# Editing a minibinder against an ML domain protein

The starting design is a helical minibinder of 90 residues with no reliably predicted position on its target, an ML domain-containing protein from Rhabditophanes sp. KR3021. All the structures and binding effects described here are computed, and none has been measured.

Target sequence: MTSCSNIIFVLAICAITVNCYPERVWSNVHFKNCKSKYEVVKVESTCNYVDDKCIFKHGQSPLLKITFRPNNAALGLTAGVKAKLDSSFVDFTLDNNDACLSGNVRCPLTPGETQQYIQGVNIREEYPNVGVQVNWQLFDNETKEAAVCIVFLGSVEN

Starting design: NQSISEIVEQKVEEKERNGTLSQLEIFAIKVLRLRQRRLRRLRQQAEQSGASAELQQEIEQLEREIEELQRRILRAFEQSDQESSSSSSN

The predicted pose of the binder on its target:
């Protein structure tokens, strides 16, 4: 007997399970640290990870997980995402960039308490097939400094 | 008959004039312009030095990639236009 039958919300999710949060395979993502103030422990994703790139297939919603450890207290963090192609940047606005509300971060943040930021991204059909550097930052709401700053390679494909 | 390239450029000009390009559309157009510049460079190289089989294959591949991107840009424009229309039906 599955736990799905005990929760209406879970049953609704299961009725839409083609689009639900399925069991995912997590891959370690090779990343560069771009002067994070906090220790970044590791980056993981449910993307198809091949040849040190996240392959983002149209119509999918991969998750990104950043494990980090604060070295100072903070009231909250705000996410910012950029895609870089050659020397050009495009900012992407997340539906909700408050890491405390949609990103699984417990706020206020306590120094030394390791946390995981988790966020999904919908790869829309209109996105071009292109390789990009993804810059993902979590900014301290008070100081505006990058508590977390990572760069990893992605490629949008069919 | 207009080529897909002509259609895209007319629509881009219109949306730039109207200020109605979405963030996704702006990004896709930037990718298109980068590929178009690369294609011009490759064609100049072929004209100046003669096209090896490898250079000609690269040019043909880039032409296909540009056409595919133009089709995605048109789909993005259609989605934007449809969203504007459907907001009146909601």
């Amino acid at each position: 007997m599955t736990s799905c039958s005990n929760i209406i919300f879970v049953l609704a999710i299961c009725a839409i399970t083609v689009n639900c949060y399925p069991e995912r395979v997590w891959s370690n993502v090779h990343f560069k640290n771009c002067k994070s103030k906090y220790e970044v422990v590791k980056v993981e994703s449910t993307c198809n990870y091949v040849d040190d790139k996240c392959i983002f297939k149209h119509g999918q919603s991969p998750l990104l997980k950043i494990t980090f450890r604060p070295n100072n207290a903070a009231l909250g963090l705000t996410a910012g995402v950029k895609a870089k192609l050659d020397s050009s940047f495009v900012d992407f606005t997340l539906d909700n960039n408050d890491a405390c509300l949609s990103g699984n971060v417990r706020c206020p943040l306590t120094p030394g308490e390791t946390q995981q930021y988790i966020q999904g991204v919908n790869i829309r059909e209109e996105y071009p097939n292109v390789g990009v550097q993804v810059n993902w930052q979590l900014f301290d709401n008070e100081t505006k400094e990058a508590a977390v700053c990572i760069v990893f390679l992605g490629s949008v494909e069919n | 008959n207009q080529s897909i390239s002509e259609i895209v450029e007319q629509k881009v000009e219109e949306k730039e004039r109207n200020g109605t390009l979405s963030q996704l559309e702006i990004f896709a157009i930037k990718v298109l312009r980068l590929r178009q510049r690369r294609l011009r460079r490759l064609r100049q190289q072929a004209e100046q030095s003669g096209a090896s089989a490898e250079l000609q294959q690269e040019i043909e591949q880039l032409e296909r990639e540009i056409e595919e991107l133009q089709r995605r840009i048109l789909r993005a424009f259609e989605q934007s236009d449809q969203e504007s229309s459907s907001s009146s039906s909601n």

Each variant is compared with the working design, the best one so far. Target residues are always labelled as such, and all others belong to the binder.

## 1. V31→A

Problem: What happens when V31, in the second helix, shrinks to alanine?

Solution: V31→A is predicted to weaken binding, so valine stays. Alanine offers less nonpolar surface, but neither design has a dependable pose in which to trace the loss.

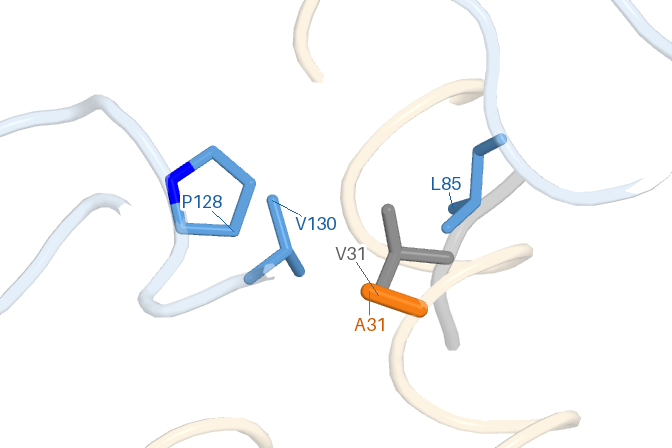
V31→A, with the old side chain gray, the new one orange, and target residues L85, P128 and V130 blue. Throughout, dashed lines are the polar contacts of just the one model drawn; the text counts only contacts that most of the models share.

## 2. F27→M

Problem: How does methionine compare with F27 in the same helix?

Solution: F27→M is inferior by the score and is dropped. A flexible chain replaces a rigid aromatic ring, though with the binder's placement unresolved, no contact explains the result.

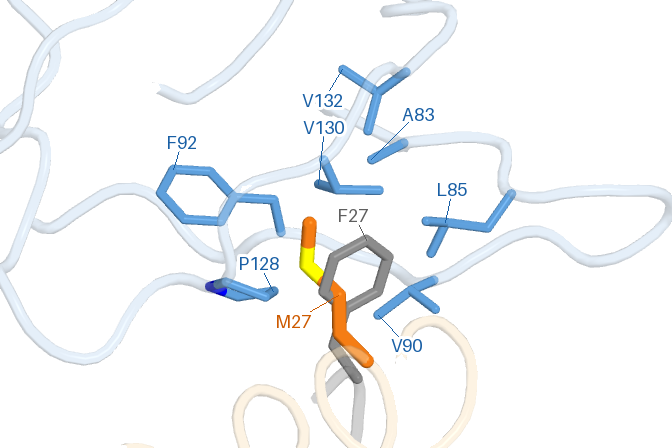
F27→M near target residues L85, V90, F92, P128 and V130.

## 3. F27→I + R72→N + E83→Y

Problem: What does isoleucine at 27 do alongside two edits in the third helix?

Solution: Predicted binding weakens with F27→I + R72→N + E83→Y, and the starting design stands. A ring and two charges go while a tyrosine arrives. The pose remains uncertain, and the effects cannot be separated.

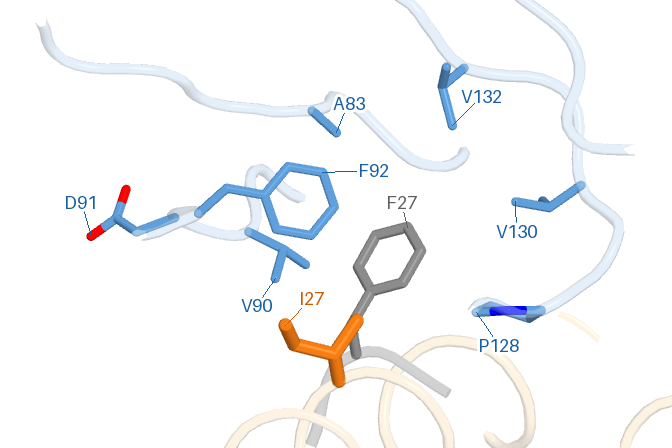
F27→I near target residues V90, F92, P128 and V130.

## 4. L24→F + L69→F + E83→F

Problem: What comes of adding phenylalanines across the second and third helices?

Solution: L24→F + L69→F + E83→F is inferior by the score and is set aside. The extra aromatic surface brings no trustworthy pose, so there are no contacts to interpret.

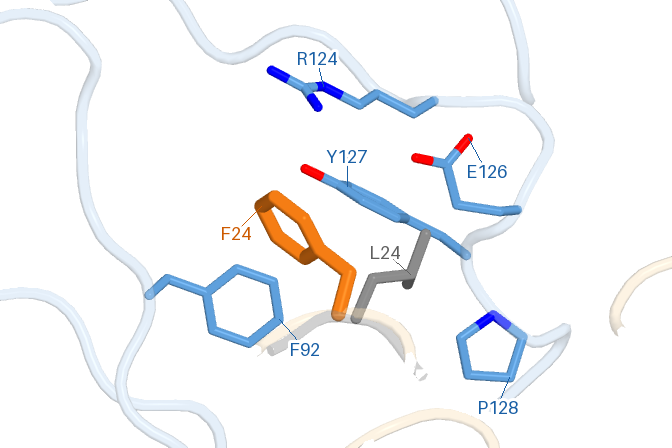
L24→F near target residues F92, E126, Y127 and P128.

## 5. Q56→R

Problem: Does a positive charge at 56, in the third helix, matter?

Solution: Q56→R leaves predicted binding about the same and is not adopted. Placement is as uncertain with arginine as with neutral glutamine.

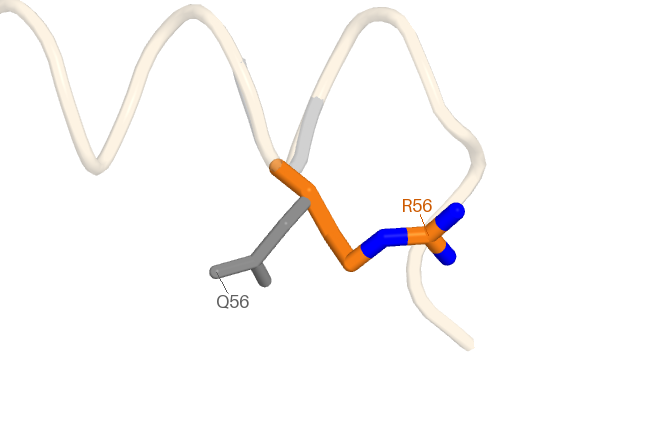
Q56→R, with the old binder laid onto the new pose and no target residue close enough to draw.

## 6. F27→T

Problem: How does a small polar side chain fare at 27?

Solution: F27→T is predicted to weaken binding, and phenylalanine stays. There is still no firm pose, but methionine and threonine both trailing phenylalanine suggests that the ring is useful.

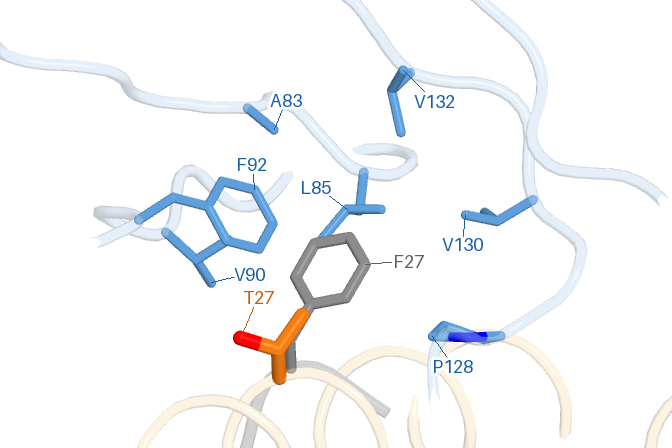
F27→T near target residues L85, V90, F92, P128 and V130.

## 7. A28→M

Problem: What happens when A28, in the second helix, grows to methionine?

Solution: A28→M is far superior by the score and enters the working design. The binder now has a credible pose, with M28 resting against target P128 in a loop. Methionine's longer nonpolar chain plausibly reaches the proline ring and helps settle the helix, although the earlier design offers no reliable contacts for comparison.

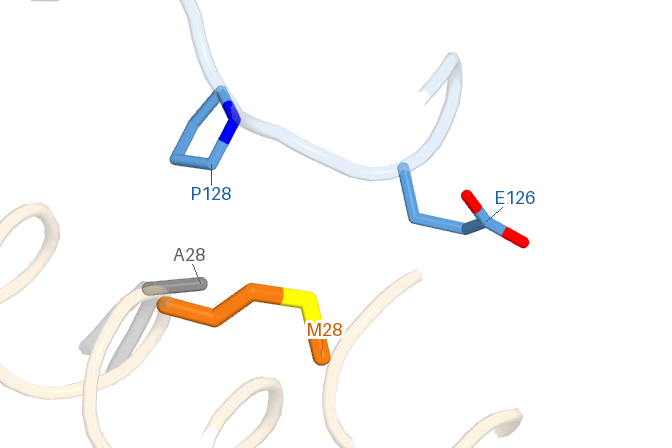
A28→M near target residues E126 and P128.

## 8. R37→L + L69→F + R72→L

Problem: What follows when two arginines become leucines and L69 becomes aromatic?

Solution: R37→L + L69→F + R72→L is predicted to weaken binding greatly and is discarded. In the working design, R37 forms a salt bridge with target D86. From the third helix, L69 touches target P128 and R72 hydrogen-bonds to the backbone of target E126.

The variant cannot be placed reliably. Leucine can make neither polar interaction, and phenylalanine may crowd the proline, but no edit can be blamed individually.

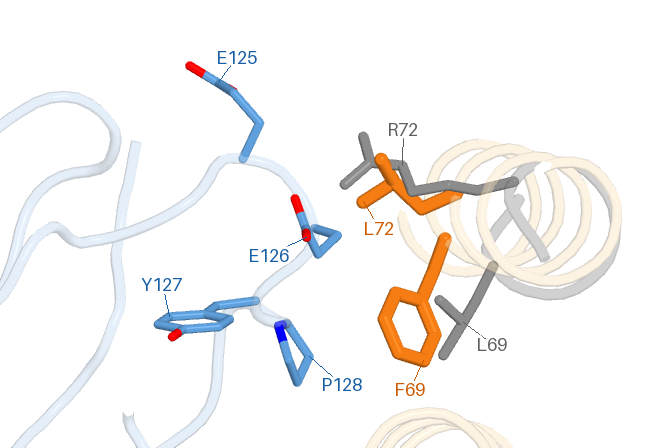
R72→L and L69→F near target residues E125, E126, Y127 and P128.

## 9. L24→D + F27→Y + R37→W

Problem: How does the second helix respond to aspartate, tyrosine and tryptophan together?

Solution: By the score, L24→D + F27→Y + R37→W is far inferior, so the working design holds. L24 normally lies against target E126 and Y127, while F27 nestles among target L85, V90, F92, Y127, P128 and V130.

The variant has no clear pose, and any of its edits could contribute. Aspartate may repel target E126, tyrosine brings a hydroxyl to a largely nonpolar patch, and tryptophan cannot keep the salt bridge to target D86.

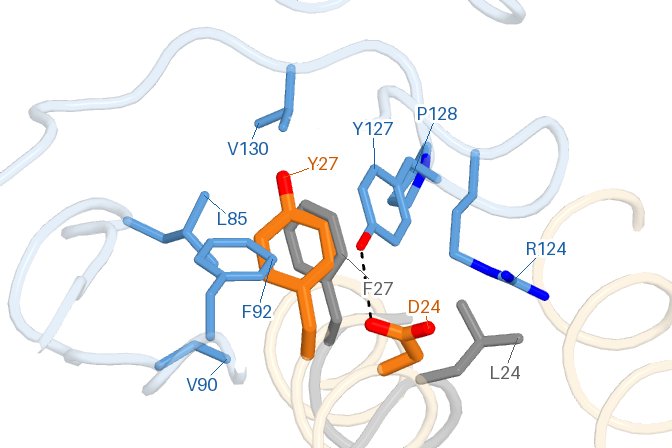
F27→Y and L24→D near target residues V90, F92, R124, Y127 and P128.

## 10. R35→I

Problem: What is the effect of isoleucine in place of R35, in the second helix?

Solution: Predicted binding weakens sharply with R35→I, and arginine stays. R35 hydrogen-bonds to the backbone of target N129, a loop residue. Isoleucine's short, branched hydrocarbon cannot do that, which may be part of why the pose becomes uncertain.

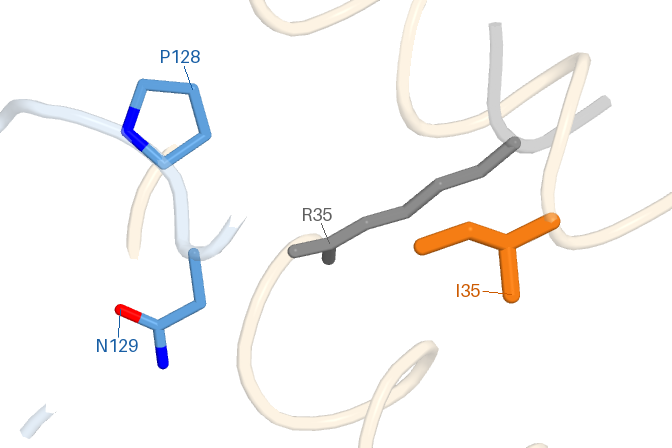
R35→I near target residues P128 and N129.

## 11. Q23→E

Problem: What changes when Q23, early in the second helix, becomes an acid of similar size?

Solution: Q23→E is predicted to strengthen binding and joins M28 in the working design. Glutamine touches target D91 and hydrogen-bonds to target T93. Glutamate gives up the first contact, keeps the second and adds a bond to the backbone of target T93. Elsewhere, R72 gains packing against target E126.

A carboxylate accepts hydrogen bonds through both oxygens, which probably suits the threonine's hydroxyl and backbone NH.

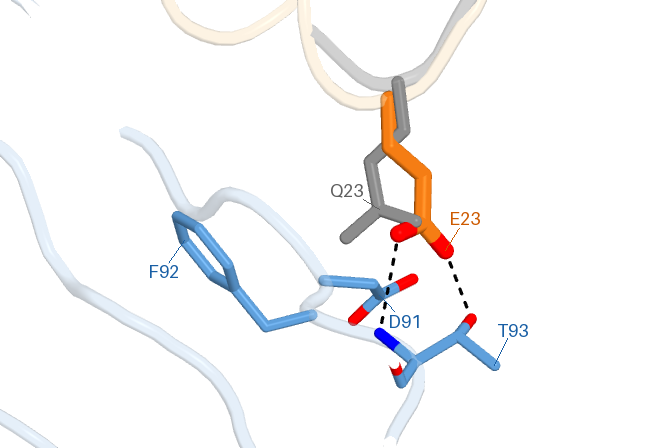
Q23→E near target residues D91, F92 and T93.

## 12. V31→A

Problem: How does alanine at 31 fare with M28 and E23 present?

Solution: Here V31→A is far inferior by the score and is rejected. Valine contacts target P128 and V130, whereas alanine reaches only the proline. F27 gains contact with target V132 and K30 gains a hydrogen bond to target S88, but these apparently do not make up for the lost nonpolar packing.

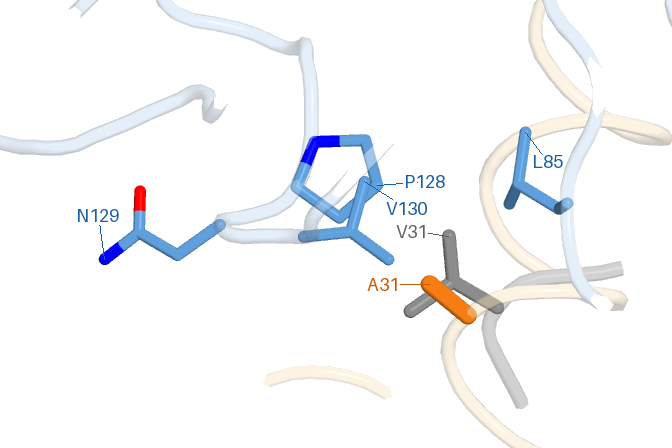
V31→A near target residues L85, P128, N129 and V130.

## 13. L24→W

Problem: What does tryptophan do in place of L24?

Solution: L24→W is expected to weaken binding substantially, so leucine remains. Leucine fits against target E126 and Y127, while the tryptophan variant has no dependable placement. The double ring may be too bulky beside this loop.

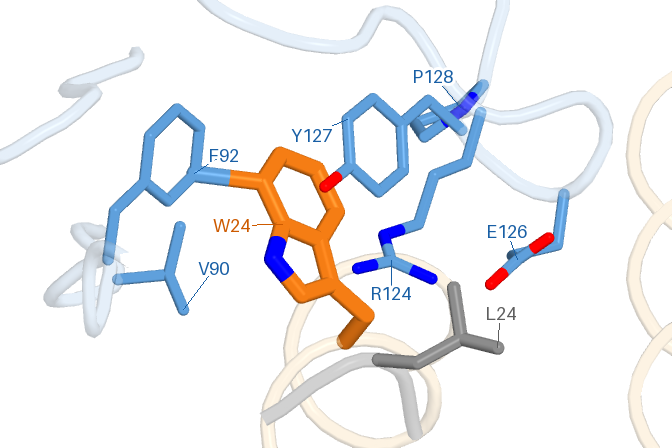
L24→W near target residues F92, R124, E126 and Y127.

## 14. F27→M

Problem: How does methionine at 27 compare in the current working design?

Solution: F27→M proves far inferior by the score and is not kept. Phenylalanine spans target L85, V90 and V130 in the strands and target F92, Y127 and P128 in the loops. With methionine, the pose is no longer reliable. Being hydrophobic seems insufficient here, and the patch probably favors a broad, flat ring.

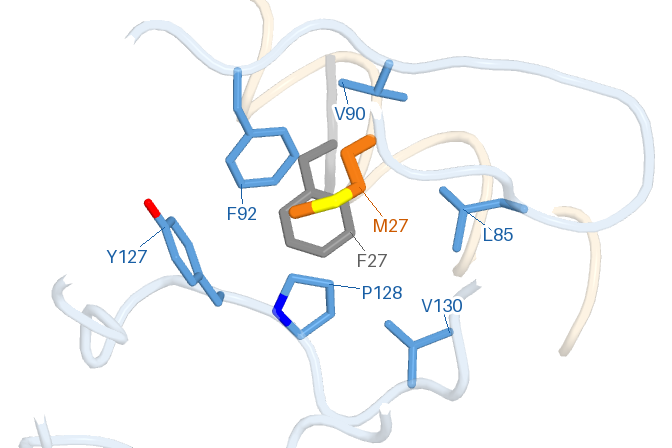
F27→M near target residues L85, V90, F92, Y127, P128 and V130.

## 15. E23→D

Problem: What if position 23 keeps its charge but is one carbon shorter?

Solution: E23→D is predicted to weaken binding markedly, and glutamate stays. Aspartate still hydrogen-bonds to target T93 but loses the bond to its backbone. Since the charge is unchanged, reach and geometry are the likely difference.

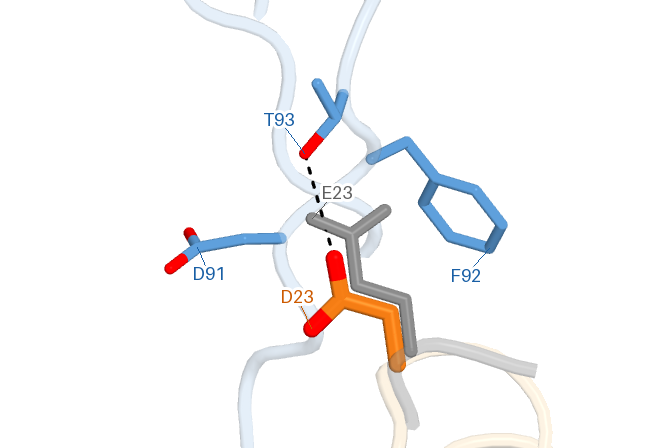
E23→D near target residues D91, F92 and T93.

## 16. E23→G

Problem: What if position 23 has no side chain?

Solution: The score rates E23→G far inferior, leaving the working design unchanged. The carboxylate that bonds to target T93 is gone, and the binder's position becomes doubtful. Glycine may also loosen the helix.

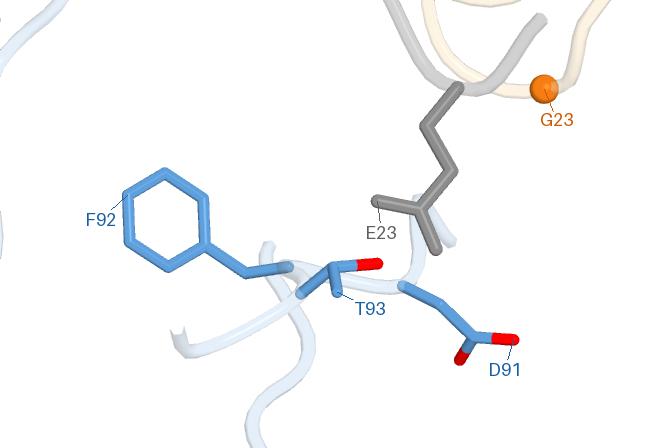
E23→G near target residues D91, F92 and T93.

## 17. K30→M + L34→S + R35→W

Problem: What comes of rearranging polar and nonpolar side chains along the second helix?

Solution: K30→M + L34→S + R35→W is superior by the score, and all three edits are kept. K30 lies against target S88 and V90 and hydrogen-bonds to the backbone of target F89. M30 trades that bond for broader packing across target L85, S88, F89 and V90. Where L34 simply touches target D86, S34 hydrogen-bonds to it and also contacts target L85.

W35 loses arginine's bond to the backbone of target N129 and only grazes target P128, N129 and V130, so that bond is dispensable in this combination. Nearby, I26 picks up target V90 and V31 picks up target L85, while F27 exchanges target L85 for target V132.

Methionine plausibly suits the largely nonpolar strand surface, and serine the acidic loop residue, but no variant isolates any of these edits.

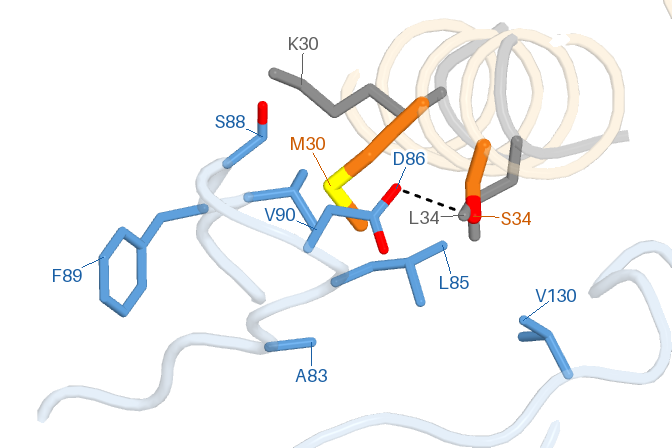
K30→M and L34→S near target residues L85, D86, S88, F89 and V90.

## What this target wants

The best design carries Q23→E + A28→M + K30→M + L34→S + R35→W. It is far superior to the start by the score, and its interface is predicted with confidence.

Final design: NQSISEIVEQKVEEKERNGTLSELEIFMIMVLRSWQRRLRRLRQQAEQSGASAELQQEIEQLEREIEELQRRILRAFEQSDQESSSSSSN

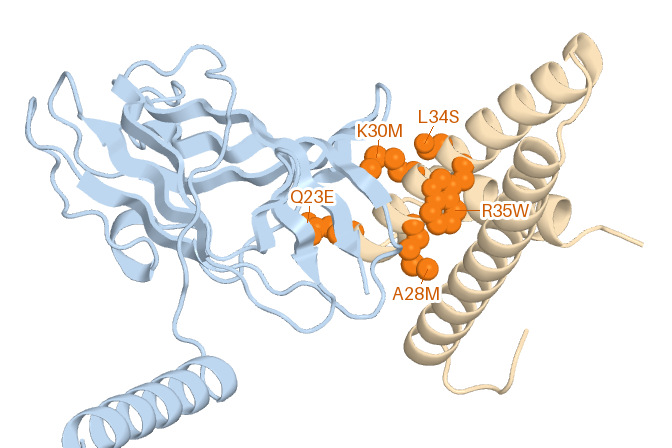
The whole final complex, with the target pale blue, the binder pale orange and the side chains that differ from the start as orange spheres.

The predictions favor an interface carried by the second helix, with a nonpolar center. Phenylalanine at 27 sits among target V90, F92, Y127, P128, V130 and V132, and valine at 31 covers target L85, P128 and V130. L24 meets target E126 and Y127, while I26 and M30 extend the packing around target V90. Methionine is also favored at 28, where it first brings a credible pose, although it is not among the final design's main contacts.

Around that center, the predictions favor polar groups matched to their partners: glutamate at 23 to reach the side chain and backbone of target T93, and arginine at 37 and serine at 34 for target D86. Support for R37, S34 and M30 comes only from modelled contacts and combined edits.

The edits to avoid, on these predictions, are replacing the ring at 27, shrinking 31 to alanine, shortening the acid at 23, and putting tryptophan at 24 or isoleucine at 35. Extra hydrophobic bulk appears to help only where its shape fits the target.